Researcher: How does a nanobody grip a surface where charged side chains sit beside nonpolar patches and exposed backbone? That is the problem posed by this site on an AsnC/Lrp transcription regulator ligand binding domain-containing protein.

The target sequence is: MRRVTRNSAVTAFVLITVPANNSGNVVNTLMDEYSEFVTEAAAVYGEADVIAKVELPSIDQLHRLVMDKIQNIPHVRVTRTFIIVPRHHQIR

The starting nanobody is: QVKLQESGGGLVQPGGSLRLSCASSVPVSSFFIIGWYRQAPGKQRELVAGIYKKGSTEYADSVKGRFTISRDDAKNTVFLQMNSLTTEDTAVYYCNAQLLADGEAATYWGQGTQVTVSS

Here is the predicted structure of the unmutated complex.
């Protein structure tokens, strides 16, 4: 087993569907309770109700965050995860 | 250079307790997460417990209520207190840490320590 590995951080957008009037509470939970992982969260109009941006060391960490934590936030119905391709990620 | 050194493994009877230690050459509070994985013969390596930089903890379902992870920042050491051990807990336990900074990640493993639960 290799004792050290290195890689680009895993950055993703998680799109979250919630019932009406629940977006604010979910945003607050993401920012208050999951700040280890969540760099920003916002209520949005459109195909989803909340978008969160997350940064983690690995895909395994991302899977656990989504499946074991975000999906268990009260009122979260559906999550869709979009992993950023590091080579095509531009930040101003 | 980050190095992780485990200690505290050994042979114990069912129902007994062990405390594992992982000493780090750098501050343990600097890791995104530090904790423990285990691997039994013929099985996949699995997360046992982890502690995040801000202090929140995470446990595998199979160890909740029996195992406690803790961190001593002054000693640069993470502990795993293992109580109510069963033969199902027999495995090599590995300290694992992940550092996340400036868009880059690094994962570090210790050499492993054997825990054997047997009559």
């Amino acid at each position: 087993m290799r004792r050290v590995t290195r890689n680009s951080a895993v950055t993703a957008f998680v799109l979250i569907t919630v019932p009406a009037n629940n977006s604010g509470n979910v945003v607050n939970t993401l920012m208050d309770e999951y700040s280890e992982f969540v760099t920003e969260a916002a209520a949005v109009y459109g195909e989803a109700d909340v978008i969160a941006k997350v940064e983690l060391p690995s895909i395994d960490q991302l899977h656990r965050l989504v499946m074991d934590k975000i999906q268990n936030i009260p009122h979260v119905r559906v999550t869709r995860t979009f992993i950023i391709v590091p080579r095509h990620h531009q930040i101003r | 250079q980050v190095k992780l050194q485990e200690s505290g493994g050994g042979l114990v009877q069912p129902g007994g307790s062990l405390r594992l230690s992982c000493a780090s050459s750098v501050p343990v509070s600097s890791f995104f997460i530090i904790g423990w994985y285990r691997q039994a013969p013929g099985k996949q390596r699995e997360l046992v417990a982890g502690i995040y930089k801000k202090g929140s903890t995470e446990y595998a379902d199979s160890v909740k209520g029996r195992f406690t992870i803790s961190r001593d920042d002054a000693k640069n050491t993470v502990f795993l207190q293992m109580n109510s051990l069963t033969t199902e807990d027999t495995a090599v336990y590995y300290c694992n840490a992940q550092l996340l900074a400036d868009g880059e990640a690094a994962t570090y493993w210790g050499q492993g320590t054997q825990v054997t639960v047997s009559s």

Modeller: All structures and binding effects here are computed, not measured. Numbering runs sequentially along each chain, without an antibody scheme. Every mutation is in the binder and is compared with the baseline, the best design so far.

Researcher: Glu58 in CDR2 forms a salt bridge with target Arg64. Is the binder worse after Glu58Ser?

Modeller: Yes, it is predicted to bind far worse, with no reliable pose. Serine is short and uncharged, so losing the salt bridge is the likely cause.

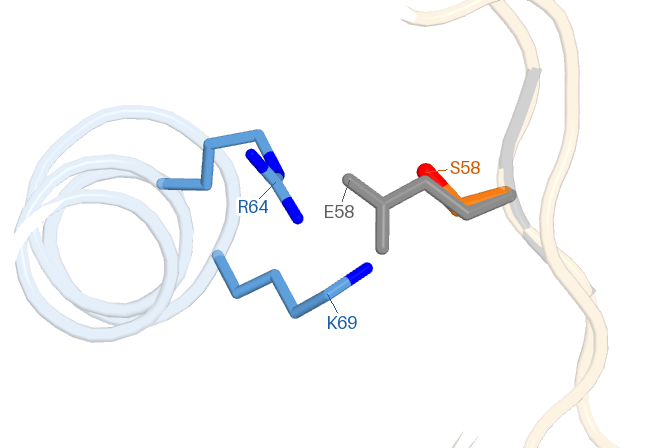
Glu58Ser overlaid on the baseline pose near target Arg64 and Lys69, with the old side chain gray, the new one orange and target residues blue. Here and below, any dashes link polar atoms that lie close in one sampled model; only those that persist from model to model count as bonds in the text.

Researcher: In CDR3, Gln98 rests against target Pro57 and hydrogen-bonds to target Gln61, while Ala101 has no steady contact. Do Gln98Glu and Ala101Val together strengthen binding?

Modeller: No, predicted binding weakens. Glu98 keeps both contacts, Val101 still makes no steady one, and binder Gly55 gains a backbone hydrogen bond to target Glu36. These contacts don't explain the loss.

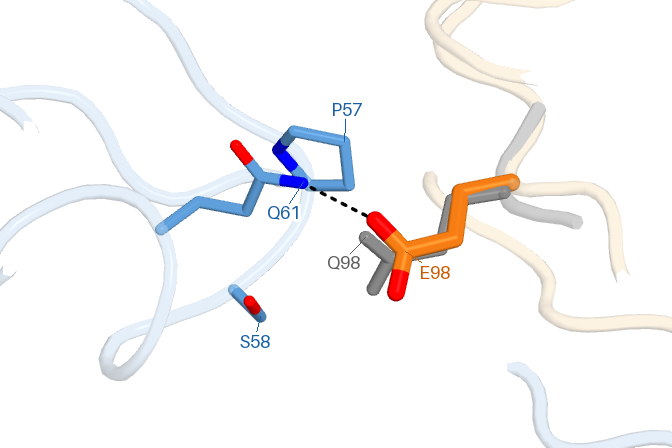
Gln98Glu with target Pro57, Ser58 and Gln61.

Researcher: Ala106 in CDR3 lies against target Arg6. How does Ala106Val alter the interaction?

Modeller: The modelled interaction is enhanced, and this becomes the baseline. Val106 still meets Arg6, and the Gly55 bond to target Glu36 appears here too. Valine may cover more of the arginine's nonpolar stem, and its branching suits an extended backbone pairing with a target strand.

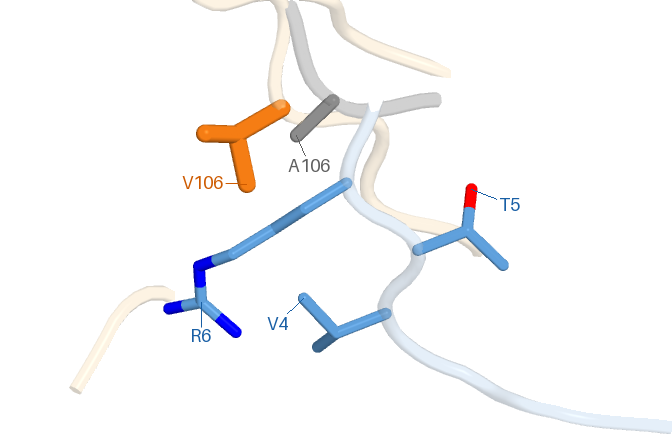
Ala106Val with target Val4, Thr5 and Arg6.

Researcher: In CDR2, Tyr52 contacts target Glu36 and Phe37, while Lys54 hydrogen-bonds to target Ser35 and, through its backbone, to Glu36, which it also leans on. Does Tyr52Phe with Lys54Ser raise, lower or preserve binding?

Modeller: The pair lowers predicted binding sharply, leaving no dependable pose. A hydroxyl and a positive charge disappear beside an acidic target loop, and either loss could matter.

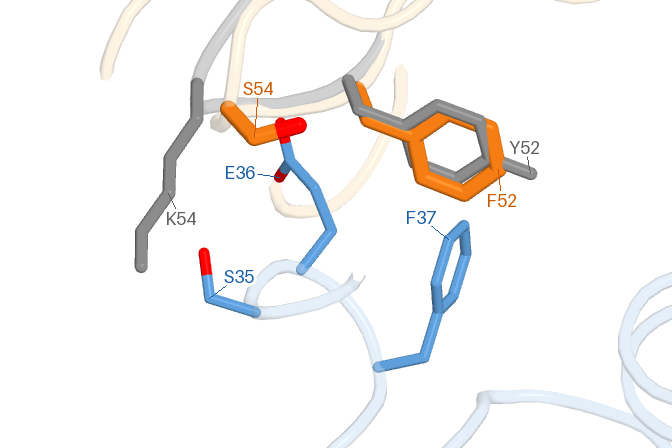
Tyr52Phe and Lys54Ser overlaid on the baseline pose near target Ser35, Glu36 and Phe37.

Researcher: Phe32 in CDR1 sits against target Phe37 and Pro57. Would the Phe32Arg variant bind less well?

Modeller: Yes, much less well in the prediction. Arg32 keeps Pro57 and hydrogen-bonds to the backbone of target Glu36 and Glu55, but loses Phe37. The new bonds probably cannot repay the cost of placing a charge where a nonpolar ring fitted.

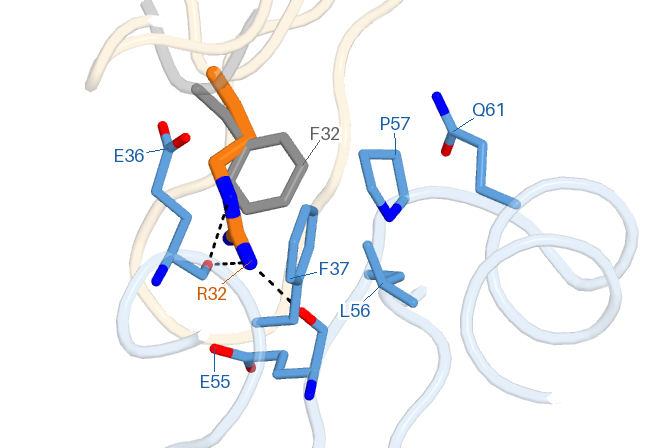
Phe32Arg with target Glu36, Phe37, Glu55 and Pro57.

Researcher: Take Tyr52 alone, beside target Glu36 and Phe37. Does Tyr52Arg make a worse binder?

Modeller: Yes, a far worse one is predicted, and its placement is uncertain. Arginine might seem a natural partner for glutamate, but the tyrosine's shape and chemistry apparently matter more than a complementary charge.

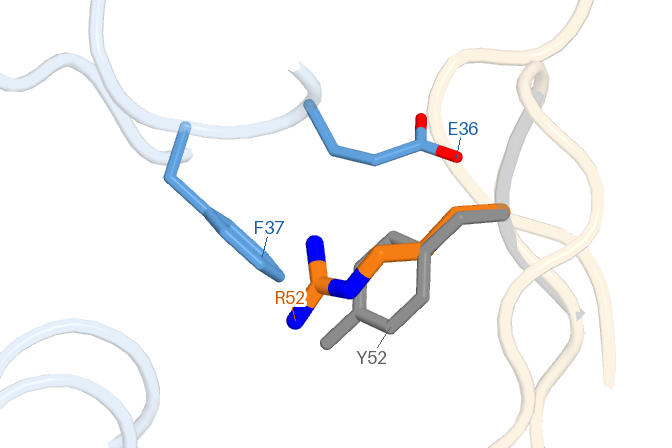
Tyr52Arg overlaid on the baseline pose near target Glu36 and Phe37.

Researcher: Ser56 in CDR2 only grazes target Glu36. Ala105 in CDR3 pairs backbones with target Asn7 and touches target Pro57. Do Ser56Leu and Ala105Val bring stronger binding?

Modeller: Yes, stronger binding is predicted, and both join the baseline. Binder Leu56 covers target Tyr34, Glu36 and Phe37. Val105 keeps its contacts and adds packing against Asn7 and target Ala9. Nearby, binder Phe32 and Tyr52 leave Phe37, and Tyr52 replaces binder Gln98 as the hydrogen-bond partner of target Gln61. More buried nonpolar surface probably helps, though this variant cannot divide the credit.

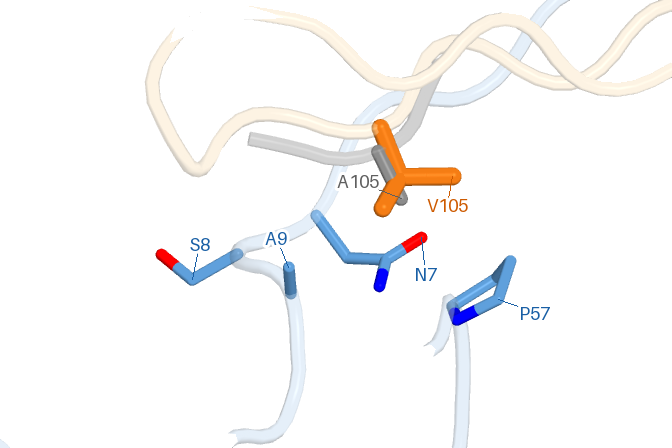
Ala105Val with target Asn7, Ser8, Ala9 and Pro57.

Researcher: With binder Leu56 now against target Tyr34, Glu36 and Phe37, what does Leu56Asn do to the interaction?

Modeller: The computed interaction is diminished. Asn56 touches the same residues and adds hydrogen bonds to Glu36 and the backbone of target Glu33, while binder Tyr52 loses target Gln61 and Leu65. This aromatic patch seems to prefer a hydrocarbon to an amide of similar size.

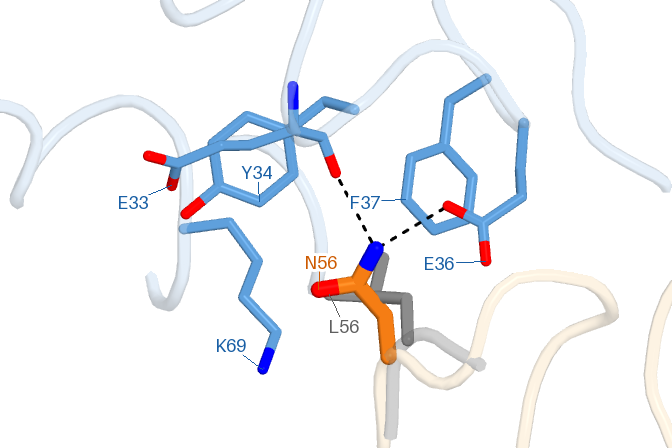
Leu56Asn with target Glu33, Tyr34, Glu36 and Phe37.

Researcher: Binder Val105 pairs backbones with target Asn7 and nestles against it, Ala9 and Pro57. Does Val105Pro raise, lower or preserve binding?

Modeller: It greatly lowers predicted binding. Pro105 still touches those residues and adds target Ser8, but the backbone bond is gone. Proline has no amide hydrogen to donate, which probably breaks the strand pairing here.

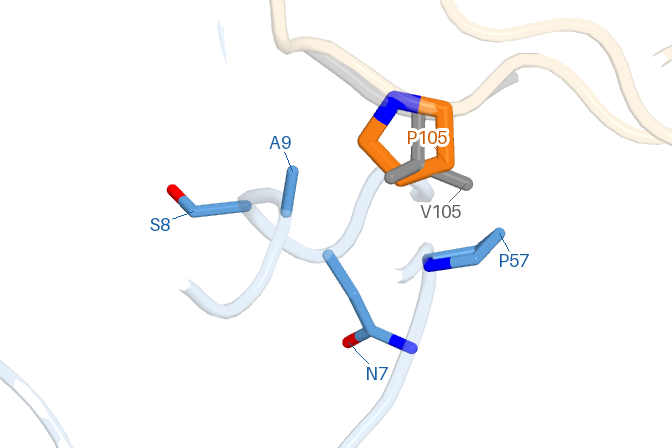
Val105Pro with target Asn7, Ser8, Ala9 and Pro57.

Researcher: In this baseline, binder Gln98 rests against target Pro57. Would Gln98Asp bind less well?

Modeller: Yes, it is expected to. Asp98 retains Pro57, but binder Tyr52 loses target Gln61 and Leu65. Both variants with an acid at position 98 fare worse, so negative charge may be unwelcome, although the glutamate came with another mutation.

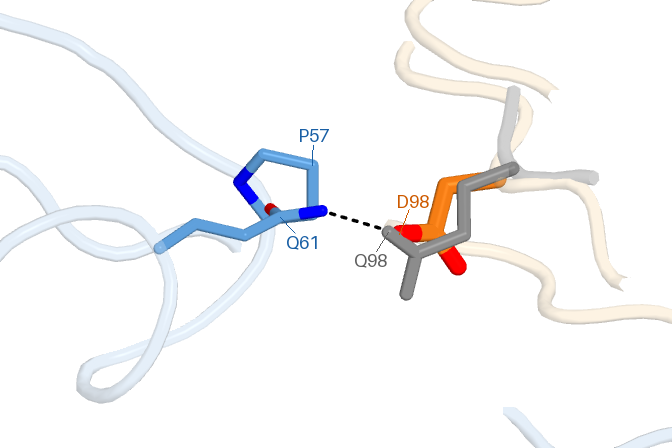
Gln98Asp with target Pro57 and Gln61.

Researcher: Ile33 in CDR1 just brushes target Gln61. Is the binder worse after Ile33Thr?

Modeller: No, it is predicted to bind about the same, and the baseline keeps isoleucine. Thr33 is equally marginal to the interface, which probably explains the tolerance.

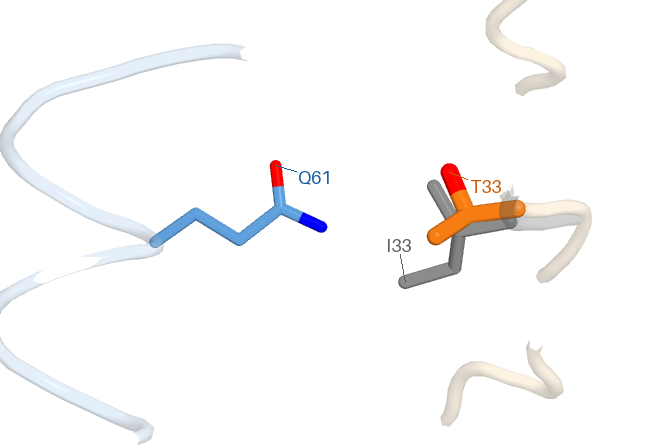
Ile33Thr with target Gln61.

Researcher: Binder Tyr52 touches target Glu36 and Leu65 and hydrogen-bonds to Gln61, while binder Leu56 covers target Tyr34, Glu36 and Phe37. Do Tyr52Asp and Leu56Ile strengthen binding?

Modeller: No, predicted binding weakens drastically, and no trustworthy pose emerges. Aspartate removes the ring and could repel Glu36, while isoleucine branches differently from leucine. Their effects can't be separated, but every variant replacing Tyr52 fares badly.

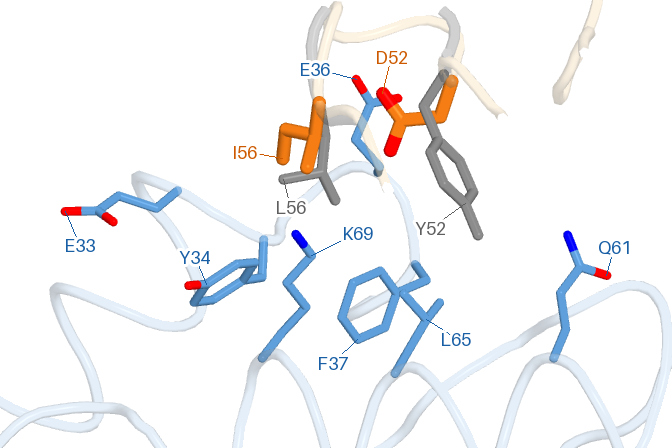
Tyr52Asp and Leu56Ile overlaid on the baseline pose near target Tyr34, Glu36, Phe37, Gln61 and Leu65.

Researcher: Leu100 in CDR3 fits among target Ala9, Glu55, Leu56 and Pro57. How does Leu100Pro change the interaction?

Modeller: The modelled interaction is severely diminished, with no convincing placement. Proline lacks leucine's reach and restricts the backbone, so it may both empty this niche and distort the loop.

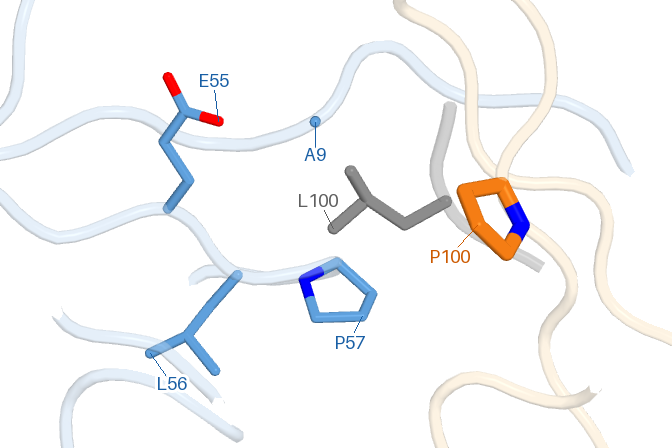
Leu100Pro overlaid on the baseline pose near target Ala9, Glu55, Leu56 and Pro57.

Researcher: Binder Phe32 now meets target Glu36, Leu56 and Pro57. Does Phe32Tyr raise, lower or preserve binding?

Modeller: It lowers predicted binding. Tyr32 keeps Pro57 and hydrogen-bonds to the backbone of target Glu36 and Glu55, but loses target Leu56. As with arginine, satisfying a polar tip seems to come at the expense of nonpolar packing.

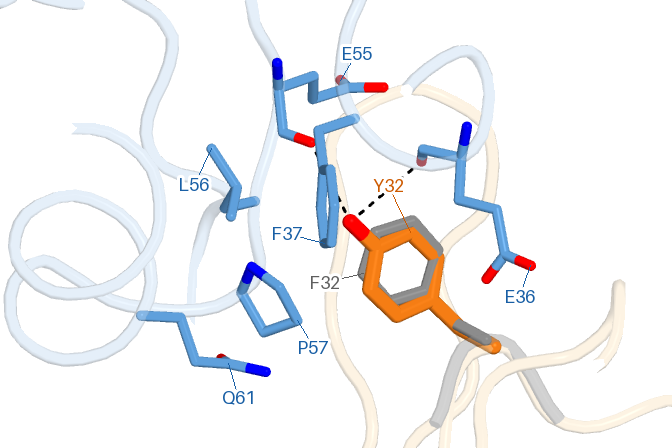
Phe32Tyr with target Glu36, Glu55, Leu56 and Pro57.

Researcher: Binder Lys54 bonds to target Ser35 and Glu36, and binder Leu56 lies over target Tyr34, Glu36 and Phe37. Would Lys54Arg with Leu56Ser bind less well?

Modeller: Yes, less well by prediction. Arg54 keeps Glu36 but trades Ser35 for bonds to the backbone of target Asp32 and Glu33. Ser56 hardly reaches Glu36. Uncovering the aromatic patch is a plausible cause, though arginine's own effect is unknown.

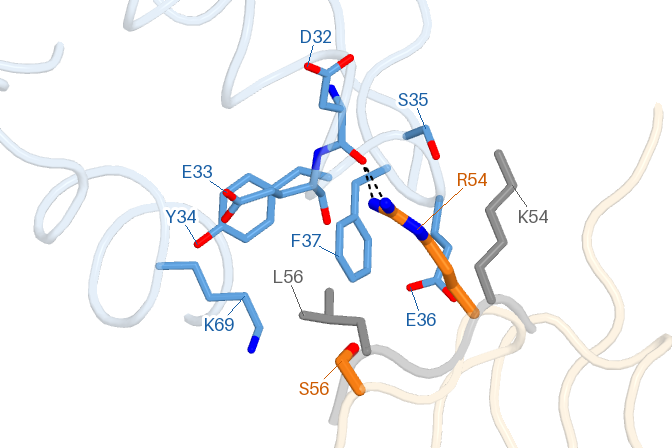
Lys54Arg and Leu56Ser with target Asp32, Glu33, Tyr34, Ser35, Glu36 and Phe37.

Researcher: At that patch of target Tyr34, Glu36 and Phe37, does Leu56Ala alone make a worse binder?

Modeller: Yes, it is predicted to bind worse. Ala56 only skims Glu36, and binder Phe32 and Tyr52 return to Phe37. Together with the asparagine result, this suggests that binder position 56 needs both size and nonpolar character.

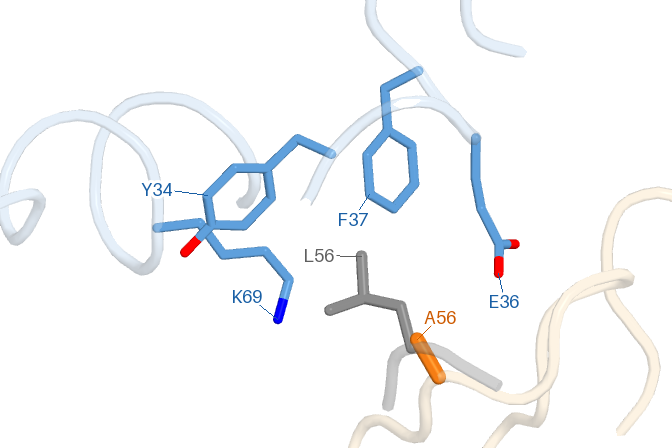
Leu56Ala with target Tyr34, Glu36 and Phe37.

Researcher: Binder Phe32 contacts target Glu36, Leu56 and Pro57, and binder Val105 contacts target Asn7, Ala9 and Pro57. Do Phe32Leu and Val105Ser give stronger binding?

Modeller: No, computed binding weakens. Leu32 retains only Pro57. Ser105 keeps the backbone pairing with Asn7 and both touches Pro57 and bonds to its backbone, but no longer packs against Asn7 or Ala9. Reduced packing at either position could be responsible.

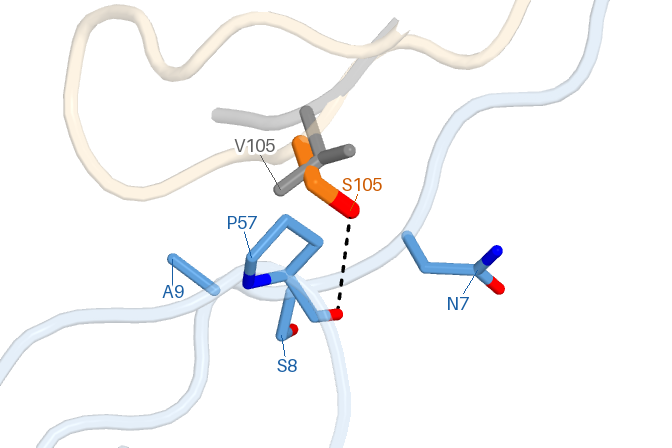
Val105Ser with target Asn7, Ser8, Ala9 and Pro57.

Researcher: Glu104 in CDR3 lightly touches target Asn7, Ser8 and Ala9, next to Val105 with its backbone bond to Asn7. How do Glu104Phe and Val105Ile affect the interaction?

Modeller: The predicted interaction is greatly diminished, and the pose is unreliable. The added bulk might crowd the paired strands, or the ring might be left exposed to water, but neither mutation can be singled out.

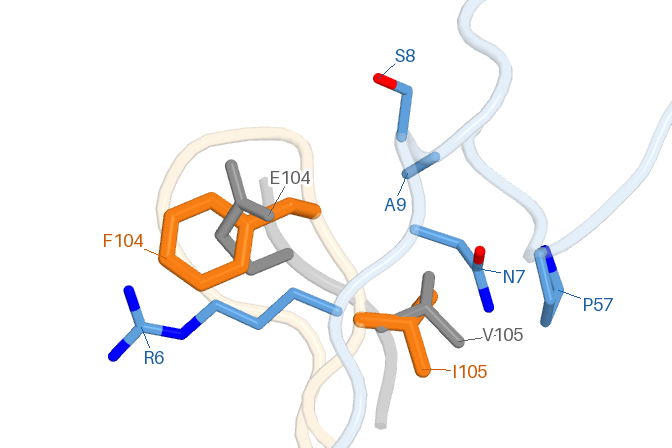
Glu104Phe and Val105Ile overlaid on the baseline pose near target Arg6, Asn7, Ser8, Ala9 and Pro57.

Researcher: In CDR3, Tyr108 leans on target Val4, and Val105 sits against target Asn7, Ala9 and Pro57. Does Val105Thr with Tyr108Ile raise, lower or preserve binding?

Modeller: The pair lowers predicted binding. Ile108 still touches Val4. Thr105 behaves like serine, keeping the strand pairing and bonding to Pro57's backbone while losing packing against Asn7 and Ala9. A hydroxyl may suit this spot less than a methyl, though the loss of the tyrosine ring could also contribute.

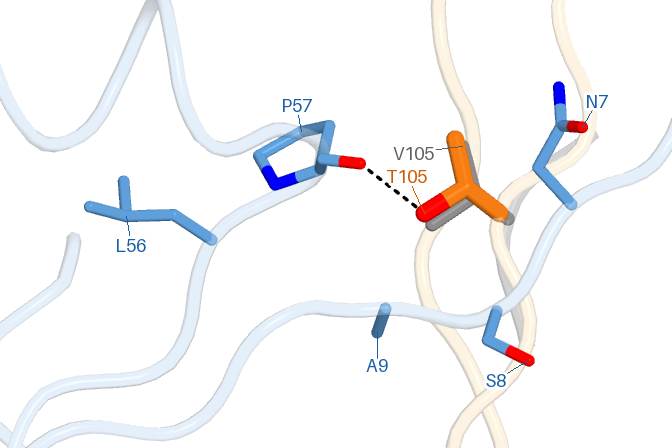
Val105Thr with target Asn7, Ser8, Ala9, Leu56 and Pro57.

Researcher: Which design comes out best overall?

Modeller: The one carrying Ser56Leu, Ala105Val and Ala106Val. It is predicted to bind far better than the starting nanobody, with a confidently modelled interface.

Its sequence is: QVKLQESGGGLVQPGGSLRLSCASSVPVSSFFIIGWYRQAPGKQRELVAGIYKKGLTEYADSVKGRFTISRDDAKNTVFLQMNSLTTEDTAVYYCNAQLLADGEVVTYWGQGTQVTVSS

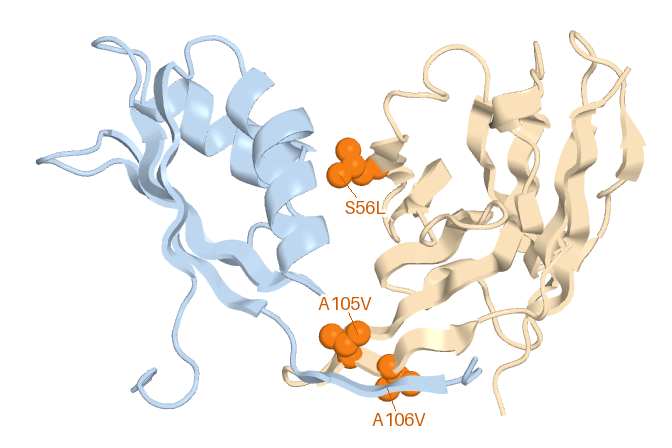
The final complex, with the target pale blue, the binder pale orange and side chains that differ from the start as orange spheres.

Researcher: What does this target want from a binder?

Modeller: The predictions favor a CDR3 that pairs like a strand with the target's N-terminal segment, through backbone bonds from binder Gly103, Val105, Thr107 and the adjoining framework Trp109. Compact nonpolar side chains suit this stretch. Valine helps on its own at binder position 106, while the evidence for it over alanine at 105 comes from a paired change.

Around target Pro57, they favor binder Phe32, Leu100 and a neutral Gln98. In CDR2, they favor leucine at 56 over the target's aromatic patch, tyrosine at 52, and Glu58 paired with target Arg64. Binder Lys54 is worth keeping, though it is never changed alone, while position 33 tolerates threonine.

They disfavor proline at binder positions 100 and 105, charged replacements for Phe32 or Tyr52, acids at 98, and small or polar residues at 56. At this site, extra hydrogen bonds repeatedly fail to improve predicted binding when they come at the cost of nonpolar contact.